# Editing a minibinder along the strands of chloramphenicol acetyltransferase

The starting design is an 82-residue minibinder that sits against bacterial chloramphenicol acetyltransferase by pairing its strands with those at both ends of the target chain.

Target sequence: MKFASIEYSLDLGAFSYQVSGFSFATRIGRYTSIGEDVQIGRQDHPTTWLSTSPFQYLPEKLFDVGHSFDESTSYHQYISHFVGKVPGTKVKITNIGNDVWIGHGAYVRAGVTIGNGAIVAARAVVVKDVPAYAVVAGNPAVVKKYRVDEELIPRLEALQWWKFSPWQLGKIDFQDINKAVDKIEELKKYQKQYRPNKVFLGTFK

Starting binder: GRRTTIVLDEEALLPKLKISVGPKDVTITIRVRDETADGQRQRVTHIDITAKREGTAEVEITLFDRDGRPVATLRLPLVRRR

Backbone model:
Amino acid sequence: MKFASIEYSLDLGAFSYQVSGFSFATRIGRYTSIGEDVQIGRQDHPTTWLSTSPFQYLPEKLFDVGHSFDESTSYHQYISHFVGKVPGTKVKITNIGNDVWIGHGAYVRAGVTIGNGAIVAARAVVVKDVPAYAVVAGNPAVVKKYRVDEELIPRLEALQWWKFSPWQLGKIDFQDINKAVDKIEELKKYQKQYRPNKVFLGTFK
Amino acid sequence: GRRTTIVLDEEALLPKLKISVGPKDVTITIRVRDETADGQRQRVTHIDITAKREGTAEVEITLFDRDGRPVATLRLPLVRRR
């Protein structure tokens, strides 16, 4: 059984999944496949302060170090003297599009946007936005190619086939991209987009 | 202000949602609204988790599959207003 940790927030579209790993403050479109041990959106620490340690900007203790050392009372009574709008406290939303494939072990930096139809190769380290239909790899990840003819990308973006359910699309053969696009453009003339039920899990503030 | 932290299309989750909440002192409120657009029905379910005590905390929610195996852990910020 694979296990994913999700923190702060998640917006997860229909027919998408993450096999395992971690995501923080992430939006994910439809038909997106995220492999094992993928890390998404880990929060930064301040990089230009005297220290990168959270003890200065979190009201909470960094770790529960227990109560077995001589100064434990002083440690646990410590409070931060600093509260402000600094990098370590600001949430960045990571946006992953529709029909994205993120390979096993990839890392996606907080705040990037991964365009529709993109592929992130296994163990890639994504530190910049990824264009639609780009294939990126490496550390840092760079565009290696586009998985479709680049001239087709604007048409695919306008098509938005992922707004239709599998049973609406079920007779269309995706192996032939040009024929599939033609058929979906025709389908859009007389079929309504799929509107999945939604579940909100949240806390009241 | 109010915050909603997890928004899911129903087909994005595993077949069953079981909620196991870390703090025992929470209230769970479920509100359901049916919306219709272009003749299509969409159900919107809100599952709100609030602390019975004032303060801030994180709630840990575990999602389980049909065999009872954990498949995801959600951590939601939890704030109770005075």
């Amino acid at each position: 059984m694979k296990f994913a940790s999700i923190e702060y927030s998640l917006d997860l579209g229909a027919f998408s999944y993450q096999v395992s790993g971690f995501s923080f403050a992430t939006r994910i479109g439809r038909y997106t496949s995220i492999g094992e041990d993928v890390q998404i959106g880990r929060q930064d620490h301040p990089t230009t302060w005297l220290s990168t340690s959270p003890f200065q900007y979190l009201p909470e203790k960094l770790f529960d170090v227990g109560h077995s050392f001589d100064e434990s009372t002083s440690y646990h009574q410590y409070i931060s003297h600093f509260v402000g709008k600094v990098p370590g406290t600001k949430v960045k939303i990571t946006n992953i599009g529709n029909d994205v494939w993120i390979g096993h072990g990839a890392y996606v930096r907080a705040g990037v946007t991964i365009g529709n139809g993109a592929i992130v190769a296994a163990r890639a380290v994504v530190v910049k936005d990824v264009p639609a239909y780009a294939v990126v790899a490496g550390n840092p990840a760079v565009v290696k190619k586009y998985r479709v003819d680049e001239e087709l990308i604007p048409r695919l973006e306008a098509l938005q086939w992922w707004k239709f359910s599998p049973w609406q699309l079920g007779k269309i053969d995706f192996q032939d991209i040009n024929k599939a696009v033609d058929k979906i453009e025709e389908l859009k003339k007389y079929q309504k987009q799929y509107r999945p039920n939604k579940v909100f899990l949240g806390t009241f503030k | 202000g109010r915050r909603t932290t997890i928004v899911l299309d129903e087909e994005a989750l595993l077949p069953k949602l079981k909620i196991s909440v870390g703090p025992k002192d929470v209230t769970i409120t479920i509100r359901v609204r049916d919306e219709t657009a272009d003749g299509q029905r969409q159900r919107v379910t809100h599952i709100d988790i609030t602390a019975k005590r004032e303060g801030t905390a994180e709630v840990e929610i575990t999602l389980f599959d049909r065999d009872g195996r954990p498949v995801a852990t959600l951590r939601l910020p939890l704030v109770r207003r005075r």

The binder's first and fourth strands flank the target's C-terminal strand, hydrogen bonding to its backbone from Lys198 to Gly202. The first strand also pairs with target Leu10 and Leu12, while the sixth pairs with target Ala4 and Ile6.

Every structure here, and every verdict on binding, comes from computation rather than experiment. Each candidate is made from the best design so far, called the template, and is compared with it.

## Loops beside the paired strands

The first candidate, T5L, has lower predicted affinity. Binder Thr5 lies just before the first strand and makes a backbone hydrogen bond with target Leu10. With leucine there, the binder cannot be placed reliably. Leucine could make the same backbone bond, so that contact does not explain the drop.

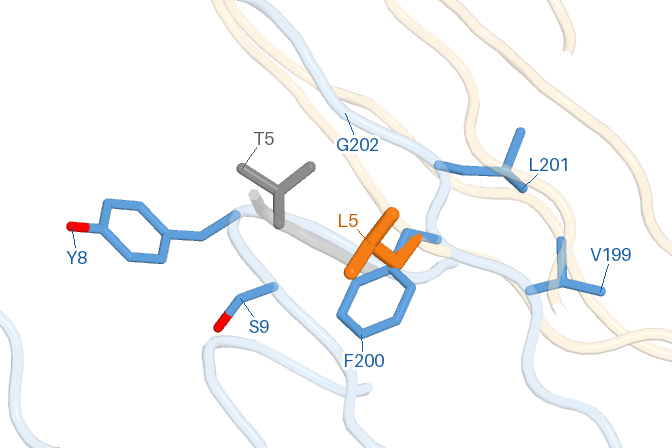
T5L overlaid on the template's pose near target Tyr8, Ser9 and Val199 to Gly202, with the old side chain gray, the new one orange and target residues blue. Here and below, any dashes link polar atoms that lie close in one sampled model; a bond that most other predictions lack is treated as absent in the text.

With L78Y, predicted affinity is about the same, and the template keeps its leucine. Leu78, in the binder's tail, rests against target Thr203, whereas tyrosine only grazes Thr203 and Lys205. The larger ring seems to be tolerated without finding much to hold.

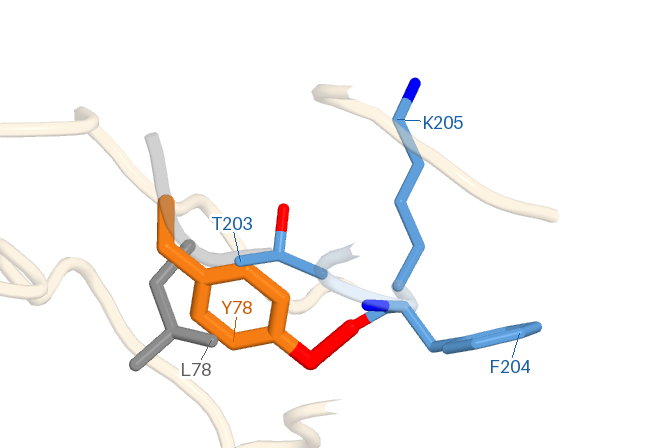
L78Y beside target Thr203, Phe204 and Lys205, with the template overlaid on the candidate's pose.

## Side chains along the strands

R43Q is predicted to weaken binding. Arg43, on the binder's fourth strand, lies against target Asn197 and uses its backbone to hydrogen bond with Asn197 and Lys198. The glutamine version has no dependable pose. Arginine's long side chain may help support this end of the pairing.

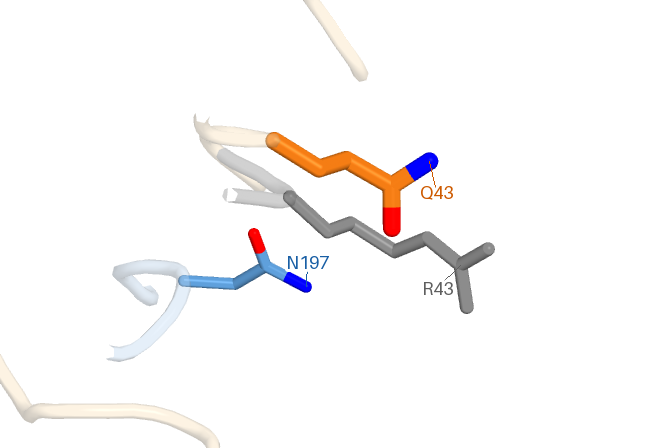
R43Q next to target Asn197.

R75E also ranks worse. On the binder's sixth strand, Arg75 only brushes target Ile6 and Glu7, yet the docking becomes uncertain once it is replaced. A plausible cause is that glutamate puts a negative charge near the target's own Glu7.

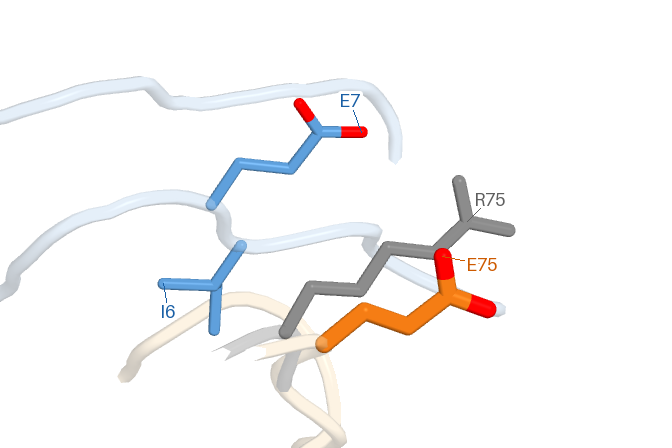
R75E superimposed on the template's pose, with target Ile6 and Glu7.

Predicted affinity falls with L8Q. Leu8, in the binder's first strand, touches target Leu12 and pairs through its backbone with target Val199. The glutamine candidate gives no trustworthy structure to inspect, but a polar amide probably suits these hydrophobic neighbors poorly.

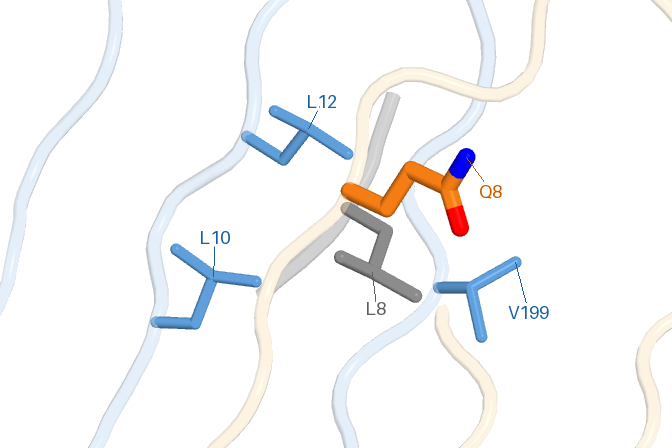
L8Q among target Leu10, Leu12 and Val199.

V7L+R43M makes a poorer predicted binder. Binder Val7 forms backbone bonds with target Leu10 and Leu12 and sits against Asp11 and Phe200, while binder Arg43 meets target Asn197. The edits alter both strands flanking the target's C-terminal strand, and the complex no longer settles into a clear arrangement. Either edit, or both, could be responsible.

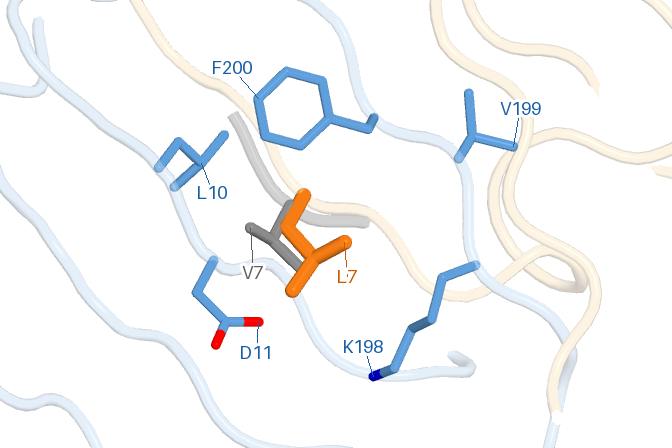
V7L with target Leu10, Asp11, Lys198, Val199 and Phe200.

V44I raises predicted affinity and becomes the template. Val44, on the binder's fourth strand, contacts target Phe200. Isoleucine keeps that contact and also reaches target Lys198. It retains the beta-branched shape that suits a strand, and its extra carbon plausibly covers the nonpolar stem of the lysine. Nearby, target Arg195 trades a salt bridge with binder Asp38 for hydrogen bonds with binder Gln40 and Gln42.

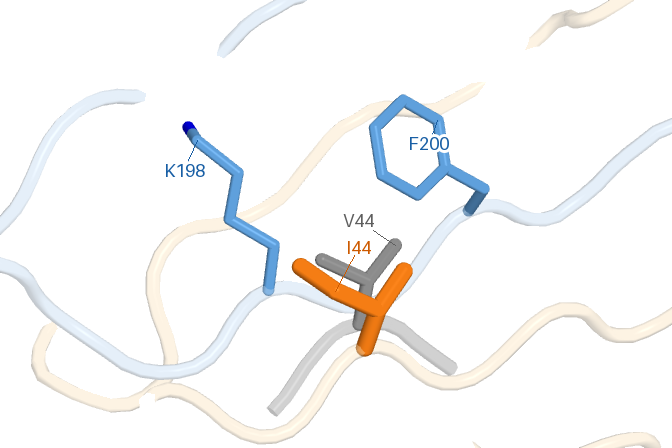
V44I alongside target Lys198 and Phe200.

## The target's C-terminal strand and the loop before it

T5P+G55R ranks far better, and both edits are carried forward. Binder Pro5 keeps threonine's backbone bond with target Leu10, gives up one that the template makes with Leu201, and nestles against target Ser9 and Gly202. Binder position 55, in a loop, makes no lasting target contact as either glycine or arginine. Further along, binder Ala51 gains a backbone bond with target Phe204, and binder Val59 meets target Thr203.

Proline may stiffen the entry to the first strand in a way that leucine cannot. Because the edits arrive together, however, neither can be given the credit.

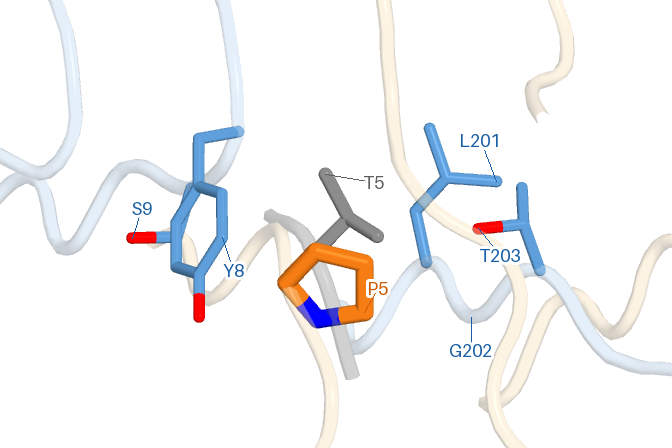
T5P near target Tyr8, Ser9 and Leu201 to Thr203.

With Q42F, predicted affinity falls sharply. Gln42, on the binder's fourth strand, hydrogen bonds to the backbone of target Pro196. A phenyl ring adds bulk and cannot make that bond, which may be why this candidate finds no convincing placement.

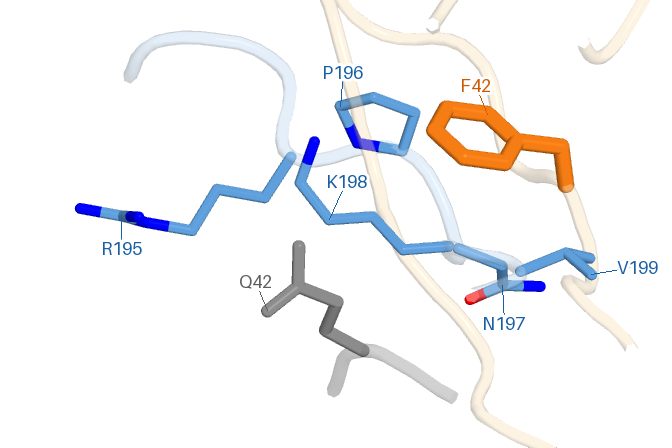
Q42F overlaid on the template's pose, beside target Arg195 to Val199.

E10Q+I49W is a far poorer predicted binder. Binder Glu10, in the loop after the first strand, hydrogen bonds to target Asn197 through both backbone and side chain. Binder Ile49, on the fourth strand, touches target Leu201 and pairs with Gly202 and Phe204. The edited binder's position is unresolved. Tryptophan might crowd the pairing, or the lost charge might matter, and this candidate cannot separate the two.

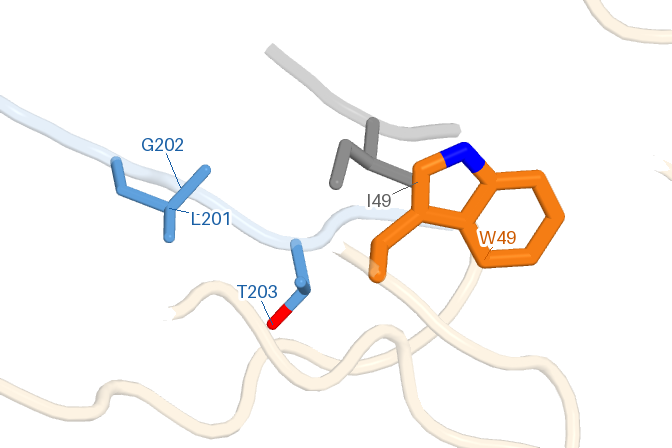
I49W placed in the template's pose, with target Leu201, Gly202 and Thr203.

## Around target Arg30, Lys198 and Phe200

D9E is predicted to strengthen binding and joins the template. Asp9, at the end of the binder's first strand, forms salt bridges with target Arg30 and Lys198 and hydrogen bonds to the backbones of Leu12 and Ala14. Glutamate keeps those hydrogen bonds and the Arg30 bridge, but lies against Lys198 instead of bridging to it.

The longer side chain may deliver the same charge with a more comfortable fit. Its neighbors adjust too: binder Glu10 moves its side-chain hydrogen bond from target Asn197 to Tyr194, and binder Leu14 reaches target Val199.

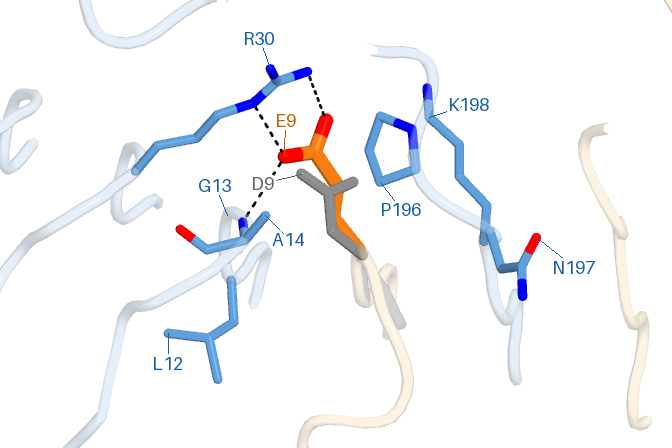
D9E among target Leu12, Ala14, Arg30, Pro196 and Lys198.

H46Y leaves predicted affinity essentially unchanged and is not kept. At this position on the binder's fourth strand, histidine and tyrosine both rest against target Phe200, suggesting that either ring serves.

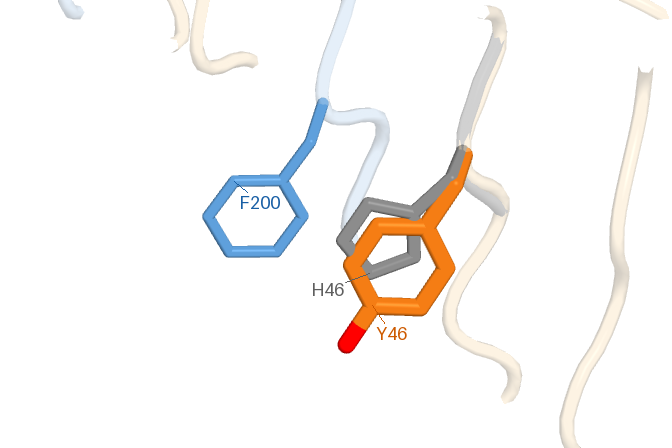
H46Y next to target Phe200.

T4S ranks about level with the template, so threonine stays. Both residues, in the binder's opening loop, contact target Phe200 and Leu201. Threonine's extra methyl group appears to contribute little.

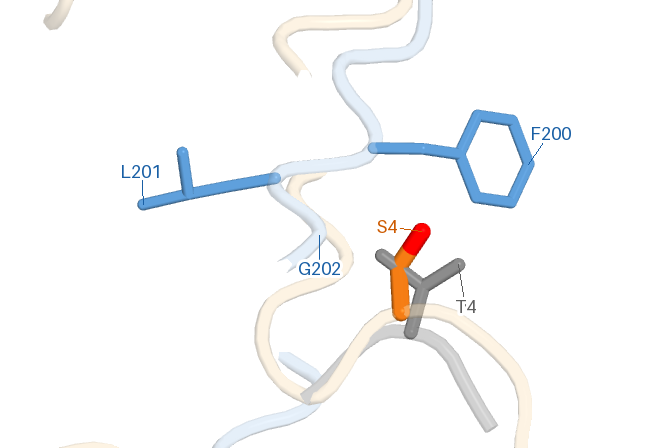
T4S beside target Phe200, Leu201 and Gly202.

Predicted affinity is far lower for E9R. Where binder Glu9 has hydrogen bonds and a salt bridge with target Arg30, arginine manages only a glancing contact with target Leu12. Binder Thr4 and Pro5 lose contacts as well. Since both acidic residues fare better here, repulsion from target Arg30 and Lys198 is a likely cause.

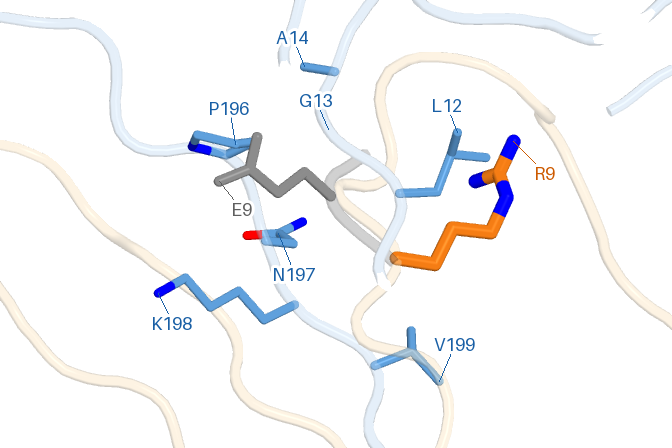
E9R with target Leu12 to Ala14 and Pro196 to Val199.

## Leucines facing target Thr203 and Leu12

L76Y ranks much worse. Leu76, on the binder's sixth strand, sits against target Thr203, and tyrosine leaves the binding mode in doubt. There may be less room for a ring on this strand than at binder position 78 in the tail, where the same swap is tolerated.

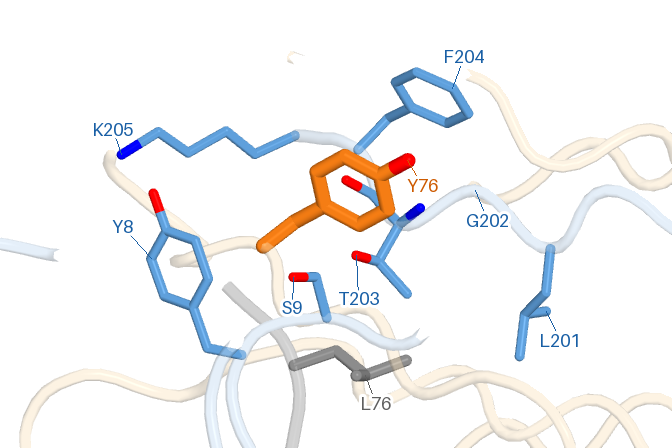
L76Y superimposed on the template's pose, near target Tyr8, Ser9 and Leu201 to Lys205.

With L8V, predicted affinity holds roughly steady, and the template is unchanged. Binder Val8 keeps the backbone bond with target Val199 but loses leucine's contact with target Leu12. Taken with the poorer result for glutamine, this suggests that nonpolar character matters more here than reach.

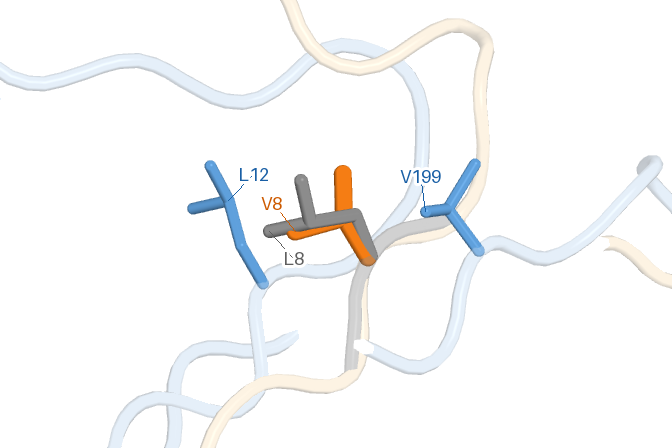
L8V alongside target Leu12 and Val199.

## The interface as a whole

The best design overall carries T5P+D9E+V44I+G55R. Its predicted affinity is far higher than that of the starting design, and its interface is modelled with confidence.

Final binder: GRRTPIVLEEEALLPKLKISVGPKDVTITIRVRDETADGQRQRITHIDITAKRERTAEVEITLFDRDGRPVATLRLPLVRRR

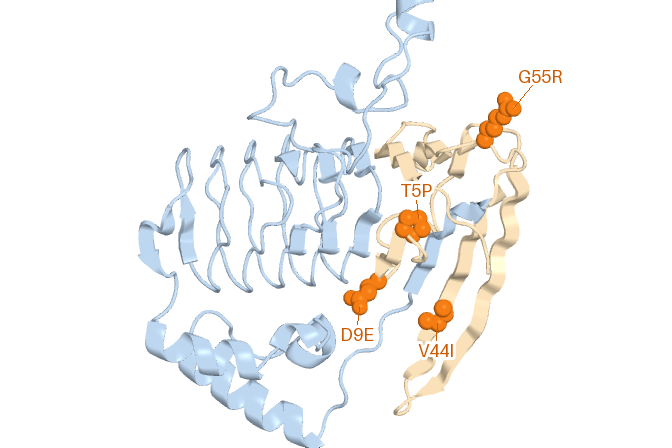
The final complex, with the target pale blue, the binder pale orange and the side chains that differ from the start shown as orange spheres.

The predictions favor a binder that holds the target's C-terminal strand from both sides through backbone pairing, using binder residues 6 to 8 and 43 to 51. On that frame, binder position 9 should be acidic to meet target Arg30, with glutamate preferred to aspartate. Position 44 does better with isoleucine than valine against target Lys198 and Phe200, and position 8 suits leucine or valine. Binder Pro5 and Arg55 are favored as a pair.

The predictions also favor keeping binder Gln42 for its hydrogen bond, Arg43 beside target Asn197, Leu76 against target Thr203, and Arg75, which forms a salt bridge with target Glu7 in the final model. Binder positions 4, 46 and 78 tolerate the replacements tried, without gain. The things to avoid on the binder are charge reversal at 9 or 75, aromatic bulk at 42 or 76, glutamine at 8 or 43, leucine at 5, and the combinations V7L+R43M and E10Q+I49W.